# Residue replacements in a nanobody designed against a LysR substrate-binding domain

The target was a LysR substrate-binding domain-containing protein from Nocardioidaceae.

Target sequence: MDQMRVAFVPGVTPDKWKKVWWEKNPRIRFELIPIQEDVQRSVLDDGTADMVIARLPVDLDSPAPLHCVRLYDEVQVVVAAKEHFVAAVEDQDVVAMADLDGEQLVQPHPSGWTPSADQLSFPEMSVKDAIEVAASGTGIVIVPMSIARLHHRKDVVQRAVDLEPTNVALIWLRDADSPVHQDFVGVARGRRAGSSRG

Starting nanobody binder, numbered sequentially along the chain: QVQLVESGGGMVQPGGSLRLSCAASGFTFRVSDMHWVRRAPGKGPEWVSTIIPKIGFISYADSVEGRFTISRDNAKNTLYLQMNSLKPEDTALYYCAKYARRPFERPHFYWGQGTQVTVSS

In silico complex, binder last:
Amino acid sequence: MDQMRVAFVPGVTPDKWKKVWWEKNPRIRFELIPIQEDVQRSVLDDGTADMVIARLPVDLDSPAPLHCVRLYDEVQVVVAAKEHFVAAVEDQDVVAMADLDGEQLVQPHPSGWTPSADQLSFPEMSVKDAIEVAASGTGIVIVPMSIARLHHRKDVVQRAVDLEPTNVALIWLRDADSPVHQDFVGVARGRRAGSSRG
Amino acid sequence: QVQLVESGGGMVQPGGSLRLSCAASGFTFRVSDMHWVRRAPGKGPEWVSTIIPKIGFISYADSVEGRFTISRDNAKNTLYLQMNSLKPEDTALYYCAKYARRPFERPHFYWGQGTQVTVSS
Repeated sequence: MDQMRVAFVPGVTPDKWKKVWWEKNPRIRFELIPIQEDVQRSVLDDGTADMVIARLPVDLDSPAPLHCVRLYDEVQVVVAAKEHFVAAVEDQDVVAMADLDGEQLVQPHPSGWTPSADQLSFPEMSVKDAIEVAASGTGIVIVPMSIARLHHRKDVVQRAVDLEPTNVALIWLRDADSPVHQDFVGVARGRRAGSSRG
Repeated sequence: QVQLVESGGGMVQPGGSLRLSCAASGFTFRVSDMHWVRRAPGKGPEWVSTIIPKIGFISYADSVEGRFTISRDNAKNTLYLQMNSLKPEDTALYYCAKYARRPFERPHFYWGQGTQVTVSS
């Protein structure tokens, strides 16, 4: 193969991997394709991308089997108005999910966790809009820290919560595996020449 | 301090209409999310409708969708609930509500005294 198209989901910043790729593979065309999570599997199946930097879980078996290499974990955070009591929690401390049982959850969380308080019916909305609702004081949003940072606002705070981290992984079709795919696996897991640990 | 005063309730025949009002003071009304909640005799609170100005969103409970309309007049600091095609099961004490957070406190609803709606033959 003479090109590598890598799709990536929101909150991933693949630019330093692109730099290392160009240093090692200057003759192979390389393209980064921003996507949403809801298509992170299908872009492999329809040939839009050769690899995806995805957020697990992903169906690894159907319609065709995938390779999956875990890259890093992401801390989950509660995003709330800056007047919210979570703002009194020190930045390094973790908010227990039980302390959020009285809250309004603006978007369903993938873990299935929901506050015990009776819930308002929020519309389906973007994470950006959900964080704007949280800024107004009506509810909270729980997302990976990278997503909270992507939609940063001066009128909210974010604090770590005691949910299991989410996982970012590199996925690709098993039947399409090639030396070029393995080169990018090495880039994503390794260090580029001359770089410091960071 | 937050104050909410509901009015416009009364007795009406099935199929009739009423318009509830909620006069608000003590906070910045035009940017605040506002809600209608009702409590039927012998039942707990039932959430009725929400308006979120920042994203232009309006939501209704399934039991009232298509019959009730929430609206607001920011110049008058007033929230409204237009209730059409009223049914006996709509009989309840109706409250407007503001979901509020004080610094370093758990959230709660501010609501007024309520206004009674009675739908009967």

All structures and changes in binding described here were predicted by computer rather than measured at the bench.

## 1. Serine at position 33

The first variant carried serine in place of binder Asp33, in CDR1. The starting design had no reliable placement on the target, so the aspartate's contacts were unknown. The calculation disfavored the replacement. The variant could not be placed either, leaving no contacts to explain the result.

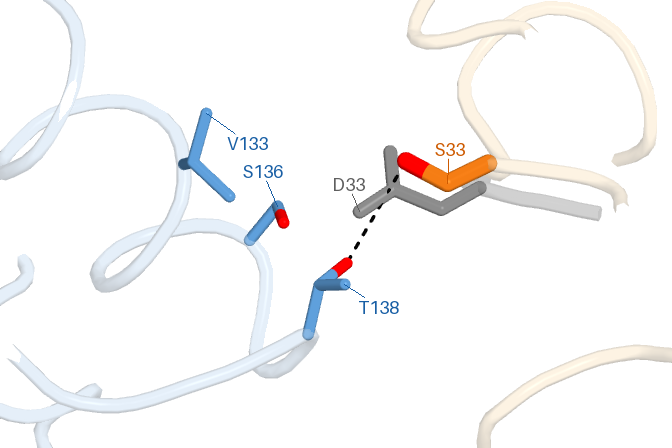
Serine (orange) in place of binder Asp33 (gray), with target Val133, Ser136 and Thr138 (blue). Here and below, any dashes link polar atoms that lie close in one sampled model; the text goes by what most predictions agree on, which may be fewer bonds.

## 2. Tyrosine at 33 and threonine at 101

Tyrosine was put in place of binder Asp33 and threonine in place of Arg101, in CDR3, neither of which had known partners. This pair was also disfavored. The binding mode remained uncertain, and the effects of removing the two charges could not be separated.

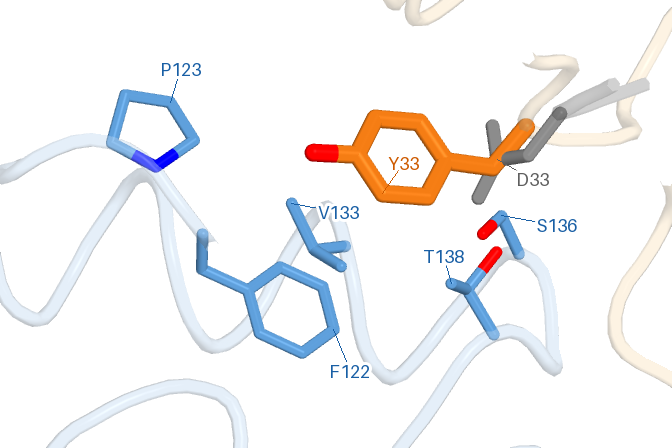
Tyrosine in place of binder Asp33, with target Phe122, Pro123, Val133, Ser136 and Thr138.

## 3. Glycine at position 104

Glycine was tried in place of binder Phe104, a CDR3 residue with no assignable contacts. The calculation was essentially indifferent, and the starting design remained the parent sequence. With or without the ring, no dependable complex emerged.

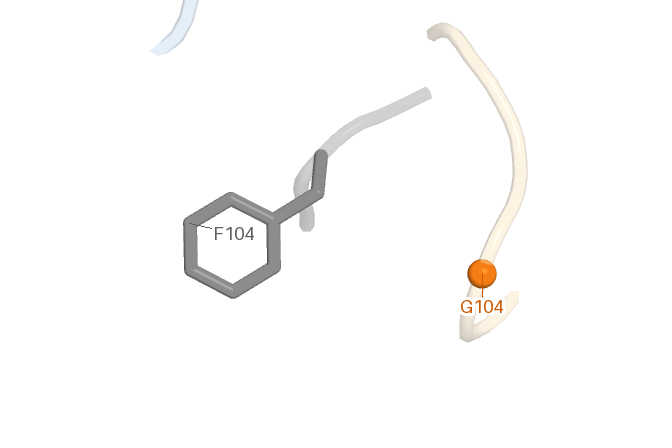
Glycine in place of binder Phe104, with the earlier binder laid onto the variant's pose and no target residue close enough to draw.

## 4. Isoleucine at 57 and asparagine at 99

This variant had isoleucine in place of binder Phe57, in CDR2, and asparagine in place of Tyr99, in CDR3. Neither aromatic residue had defined contacts. The variant was favored by the calculation and became the parent sequence.

The binder now adopted a defined pose. Its Ile57 lay against target Pro123 and Met125, while its Asn99 hydrogen-bonded to target Thr138 and the backbone of Ser136. A compact amide probably suited that polar site better than a bulky phenol, and isoleucine offered a nonpolar match for proline and methionine. Neither replacement could be credited alone.

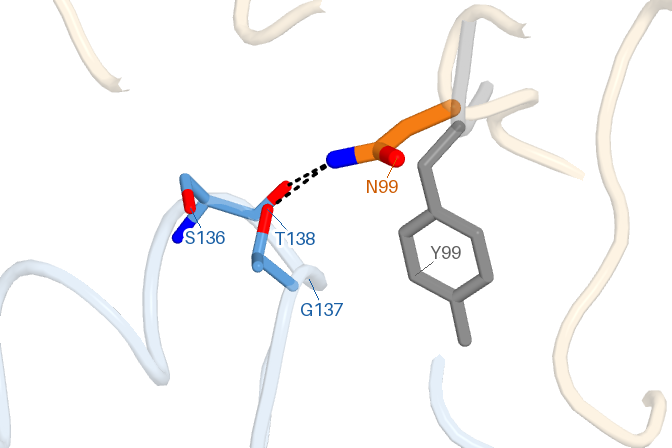
Asparagine in place of binder Tyr99, with target Ser136, Gly137 and Thr138 and the earlier binder laid onto the variant's pose.

## 5. Methionine at position 106

Methionine was introduced in place of binder Arg106, in CDR3. The arginine had rested on target Phe85 and engaged target Asp99 through a salt bridge and a hydrogen bond to its backbone. The variant was neither favored nor disfavored, and arginine was retained.

Methionine still met Phe85, but the bonds to Asp99 disappeared, as did the contact of binder Pro107 with target Glu103. This suggested that a long side chain against Phe85 mattered more than the positive charge.

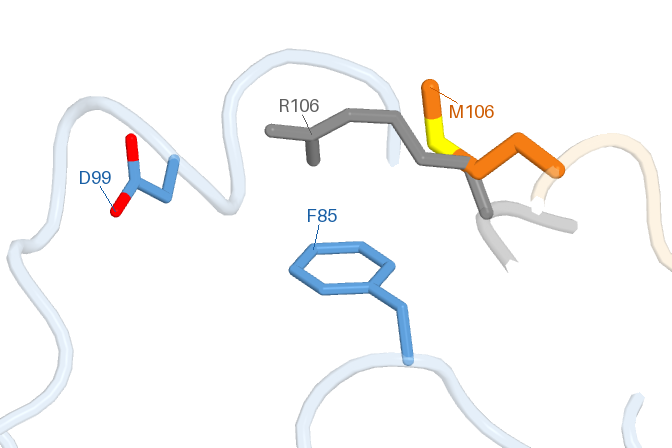
Methionine in place of binder Arg106, with target Phe85 and Asp99.

## 6. Lysine at 59 and threonine at 105

The binder received lysine in place of Ser59, in CDR2, and threonine in place of Glu105, in CDR3. Ser59 had touched target Phe122, and Glu105 had shared a backbone-to-backbone hydrogen bond with target Phe85. The calculation strongly disfavored the combination.

The binder could no longer be placed reliably. A long, charged lysine may have crowded Phe122, or the β-branched threonine may have disturbed the backbone pairing.

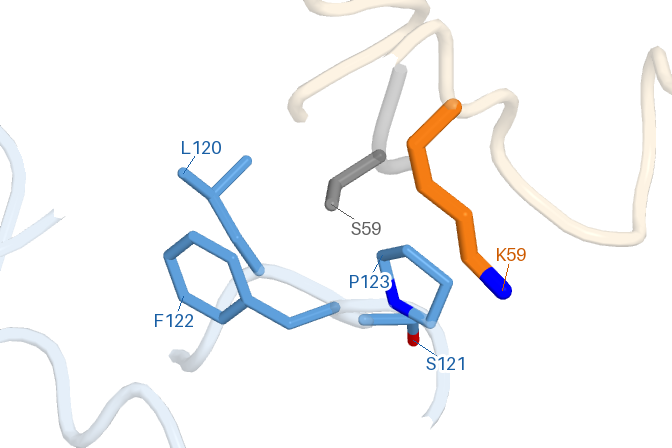
Lysine in place of binder Ser59, with target Leu120, Ser121, Phe122 and Pro123.

## 7. Serine at 33 and isoleucine at 105

Serine in place of binder Asp33 was combined with isoleucine in place of Glu105. In the parent sequence, Asp33 hydrogen-bonded to target Ser136 and Thr138, and the Glu105 backbone paired with target Phe85. This variant was heavily disfavored.

No trustworthy pose remained. Serine, shorter and uncharged, was probably a poor substitute for a carboxylate facing hydroxyl-bearing residues, in keeping with the first variant. Isoleucine may have added to the penalty.

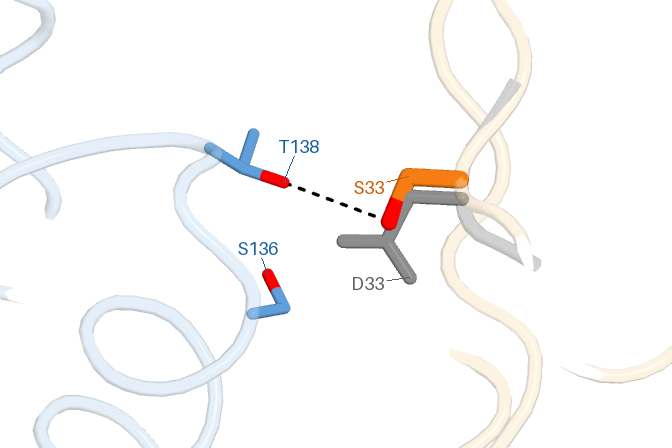
Serine in place of binder Asp33, with target Ser136 and Thr138.

## 8. Asparagine at 105 and aspartate at 106

Asparagine stood in place of binder Glu105 and aspartate in place of Arg106. Both original residues had contacted target Phe85, and the arginine had also paired with target Asp99. The calculation disfavored the variant.

Neither new residue held a persistent target contact, and binder Pro107 lost touch with target Glu103. Since methionine had been tolerated at 106, the missing salt bridge was an unlikely explanation by itself. Aspartate may have been too short to cover Phe85 and repelled by the acidic surface, although asparagine could also have contributed.

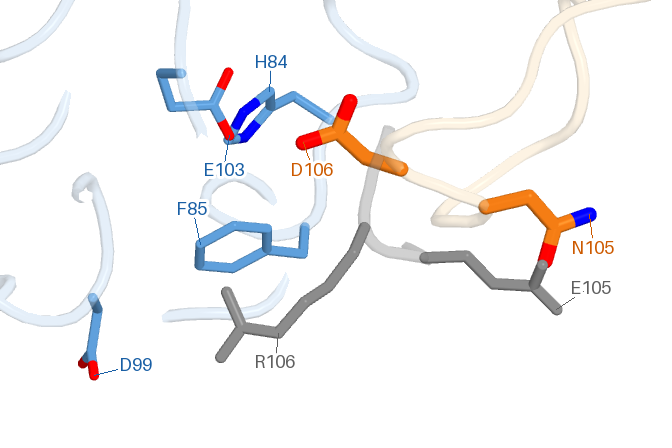
Asparagine and aspartate in place of binder Glu105 and Arg106, with target His84, Phe85, Asp99 and Glu103.

## 9. Histidine at 33 and valine at 106

Histidine was tested in place of binder Asp33, the partner of target Ser136 and Thr138, together with valine in place of binder Arg106, the partner of target Phe85 and Asp99. The pair was disfavored by a wide margin.

The binder's position became uncertain. An imidazole probably could not reproduce the aspartate's hydrogen-bond geometry, and valine lacked the reach of arginine or methionine. Either could have been responsible.

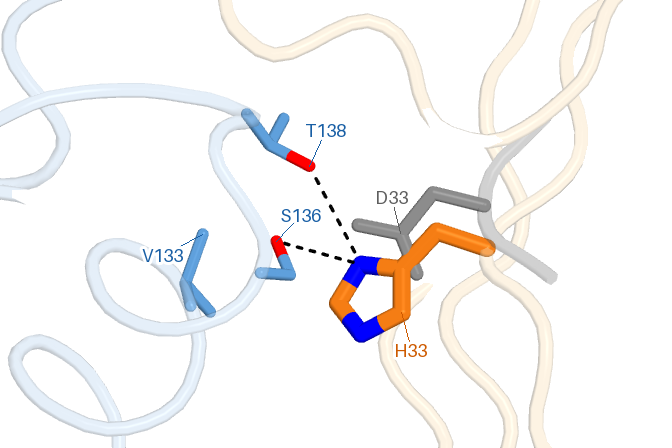
Histidine in place of binder Asp33, with target Val133, Ser136 and Thr138.

## 10. Glycine at position 59

The only replacement was glycine in place of binder Ser59, which had lain against target Phe122. The calculation strongly favored this variant, making it the parent sequence.

Gly59 only grazed target Leu120, Ser121 and Phe122. Elsewhere, binder Arg101 gained a hydrogen bond to the backbone of target Ala135 and a contact with Ser136. Removing a hydroxyl from a tight, largely nonpolar spot may have let the whole binder settle more comfortably.

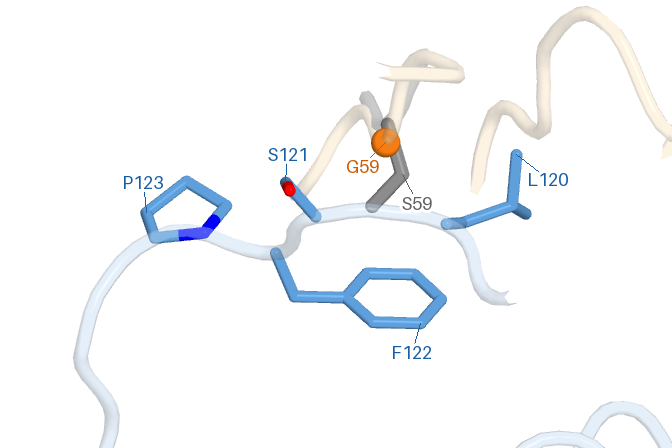
Glycine in place of binder Ser59, with target Leu120, Ser121, Phe122 and Pro123.

## 11. Tyrosine at 52 and phenylalanine at 57

CDR2 received tyrosine in place of Ile52 and phenylalanine in place of Ile57. The first isoleucine had packed against target Val133, and the second against target Phe122 and Pro123. These replacements were sharply disfavored.

The model gave no dependable arrangement of the chains. One or both rings were probably too bulky for a hydrophobic patch that had accommodated isoleucines.

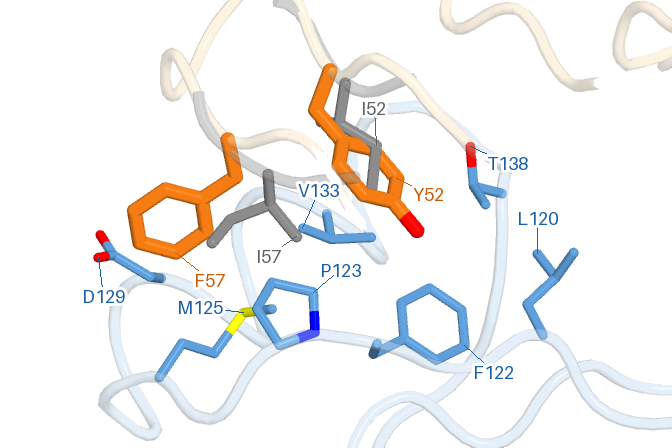
Tyrosine and phenylalanine in place of binder Ile52 and Ile57, with target residues including Phe122, Pro123, Met125 and Val133.

## 12. Tryptophan at 58 and tyrosine at 99

This variant carried tryptophan in place of binder Ile58 and tyrosine in place of Asn99. Ile58 had only brushed target Ser121 and Pro123, whereas Asn99 had hydrogen-bonded to target Ser136 and Thr138. The calculation strongly disfavored the pair.

The pose was unresolved, as in every earlier design with Tyr99. That pattern pointed to a poor fit of tyrosine at the polar site, though the large tryptophan could not be excluded as a cause.

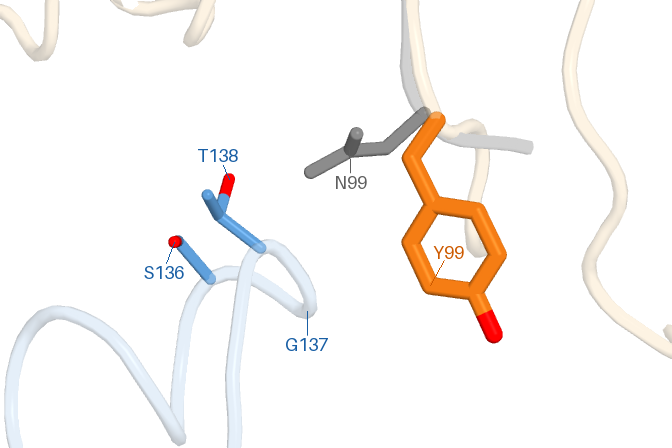
Tyrosine in place of binder Asn99, with target Ser136, Gly137 and Thr138 and the variant laid onto the earlier design's pose.

## 13. Methionine at position 50

Methionine was put in place of binder Thr50, a CDR2 residue in light contact with target Leu120 and Thr138. This single replacement was heavily disfavored.

Met50 reached target Phe122, but binder His35 lost its packing with target Thr138, and binder Trp47 with target Gln104. Binder Glu46 also no longer lay near the like-charged target Asp118, evidently without enough benefit to compensate. The longer side chain may have wedged the neighboring surfaces apart.

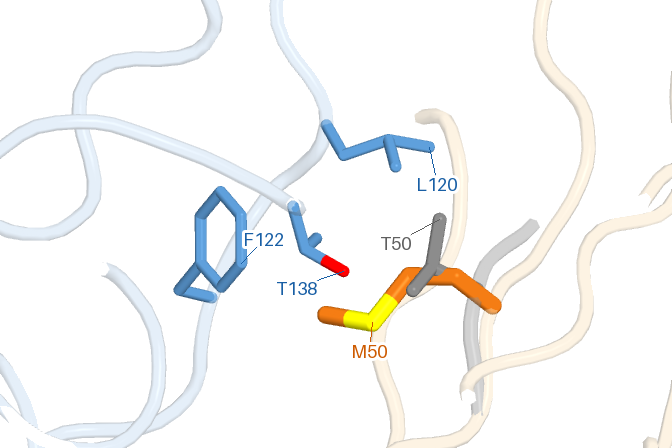
Methionine in place of binder Thr50, with target Leu120, Phe122 and Thr138.

## 14. Glycine at position 104

Glycine in place of binder Phe104 was tested again, now in a parent sequence where the phenylalanine rested on target Ala87 and Ala88 and paired through its backbone with target Glu83. The calculation showed no clear preference, so phenylalanine stayed.

Glycine kept the backbone hydrogen bond and gave up the alanine contacts. The main chain therefore seemed to matter more here than the ring.

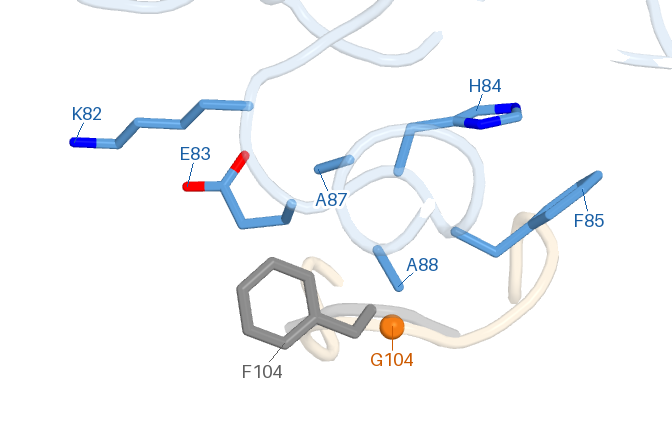
Glycine in place of binder Phe104, with target residues including Glu83, Phe85, Ala87 and Ala88.

## 15. Valine at 58 and alanine at 59

Valine was introduced in place of binder Ile58 and alanine in place of Gly59. Both old residues had made only glancing contacts, Ile58 with target Ser121 and Pro123, and Gly59 with target Leu120, Ser121 and Phe122. The variant was favored, and both replacements were kept.

Val58 merely skimmed Pro123, while Ala59 packed against Leu120 and Phe122. A methyl group plausibly filled this small nonpolar space without serine's polarity or lysine's bulk, although its effect was not isolated from that of valine.

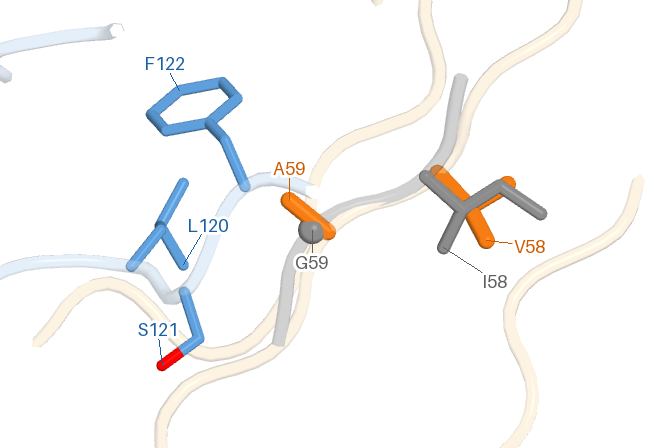
Valine and alanine in place of binder Ile58 and Gly59, with target Leu120, Ser121 and Phe122.

## The resulting design and what the predictions favored

Variant 15 was the best overall, strongly favored over the start and with a confidently predicted interface. It differed from the starting design by Ile57, Val58, Ala59 and Asn99.

Final sequence: QVQLVESGGGMVQPGGSLRLSCAASGFTFRVSDMHWVRRAPGKGPEWVSTIIPKIGIVAYADSVEGRFTISRDNAKNTLYLQMNSLKPEDTALYYCAKNARRPFERPHFYWGQGTQVTVSS

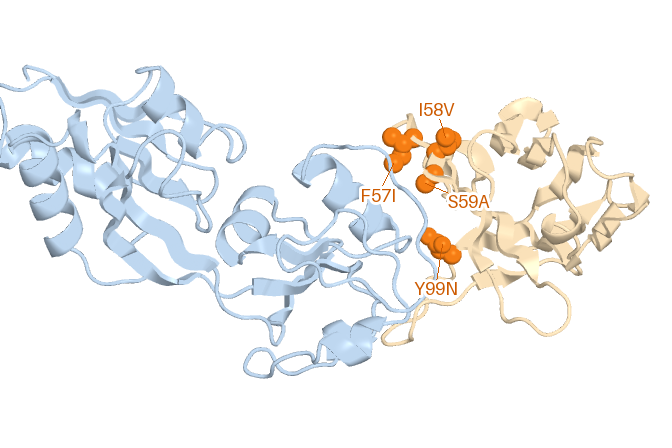
The final complex, with the target in pale blue, the binder in pale orange and side chains that differ from the start as orange spheres.

The predictions favored compact hydrogen-bonding residues, binder Asp33 and Asn99, opposite target Ser136 and Thr138. Against the hydrophobic patch of target Leu120, Phe122, Pro123, Met125 and Val133, they favored aliphatic side chains at binder positions 52 and 57, threonine over methionine at 50, and alanine or glycine at 59. In CDR3, positions 104 and 105 supplied backbone hydrogen bonds to target Glu83 and Phe85, with the ring at 104 dispensable, and position 106 accepted a long side chain, arginine or methionine, against Phe85.

The predictions argued against replacing binder Asp33 or lengthening the side chain at 50. On the weaker evidence of paired replacements, they also argued against aromatic rings at 52, 57, 58 and 99, lysine at 59, β-branched residues or asparagine at 105, and short or acidic residues at 106.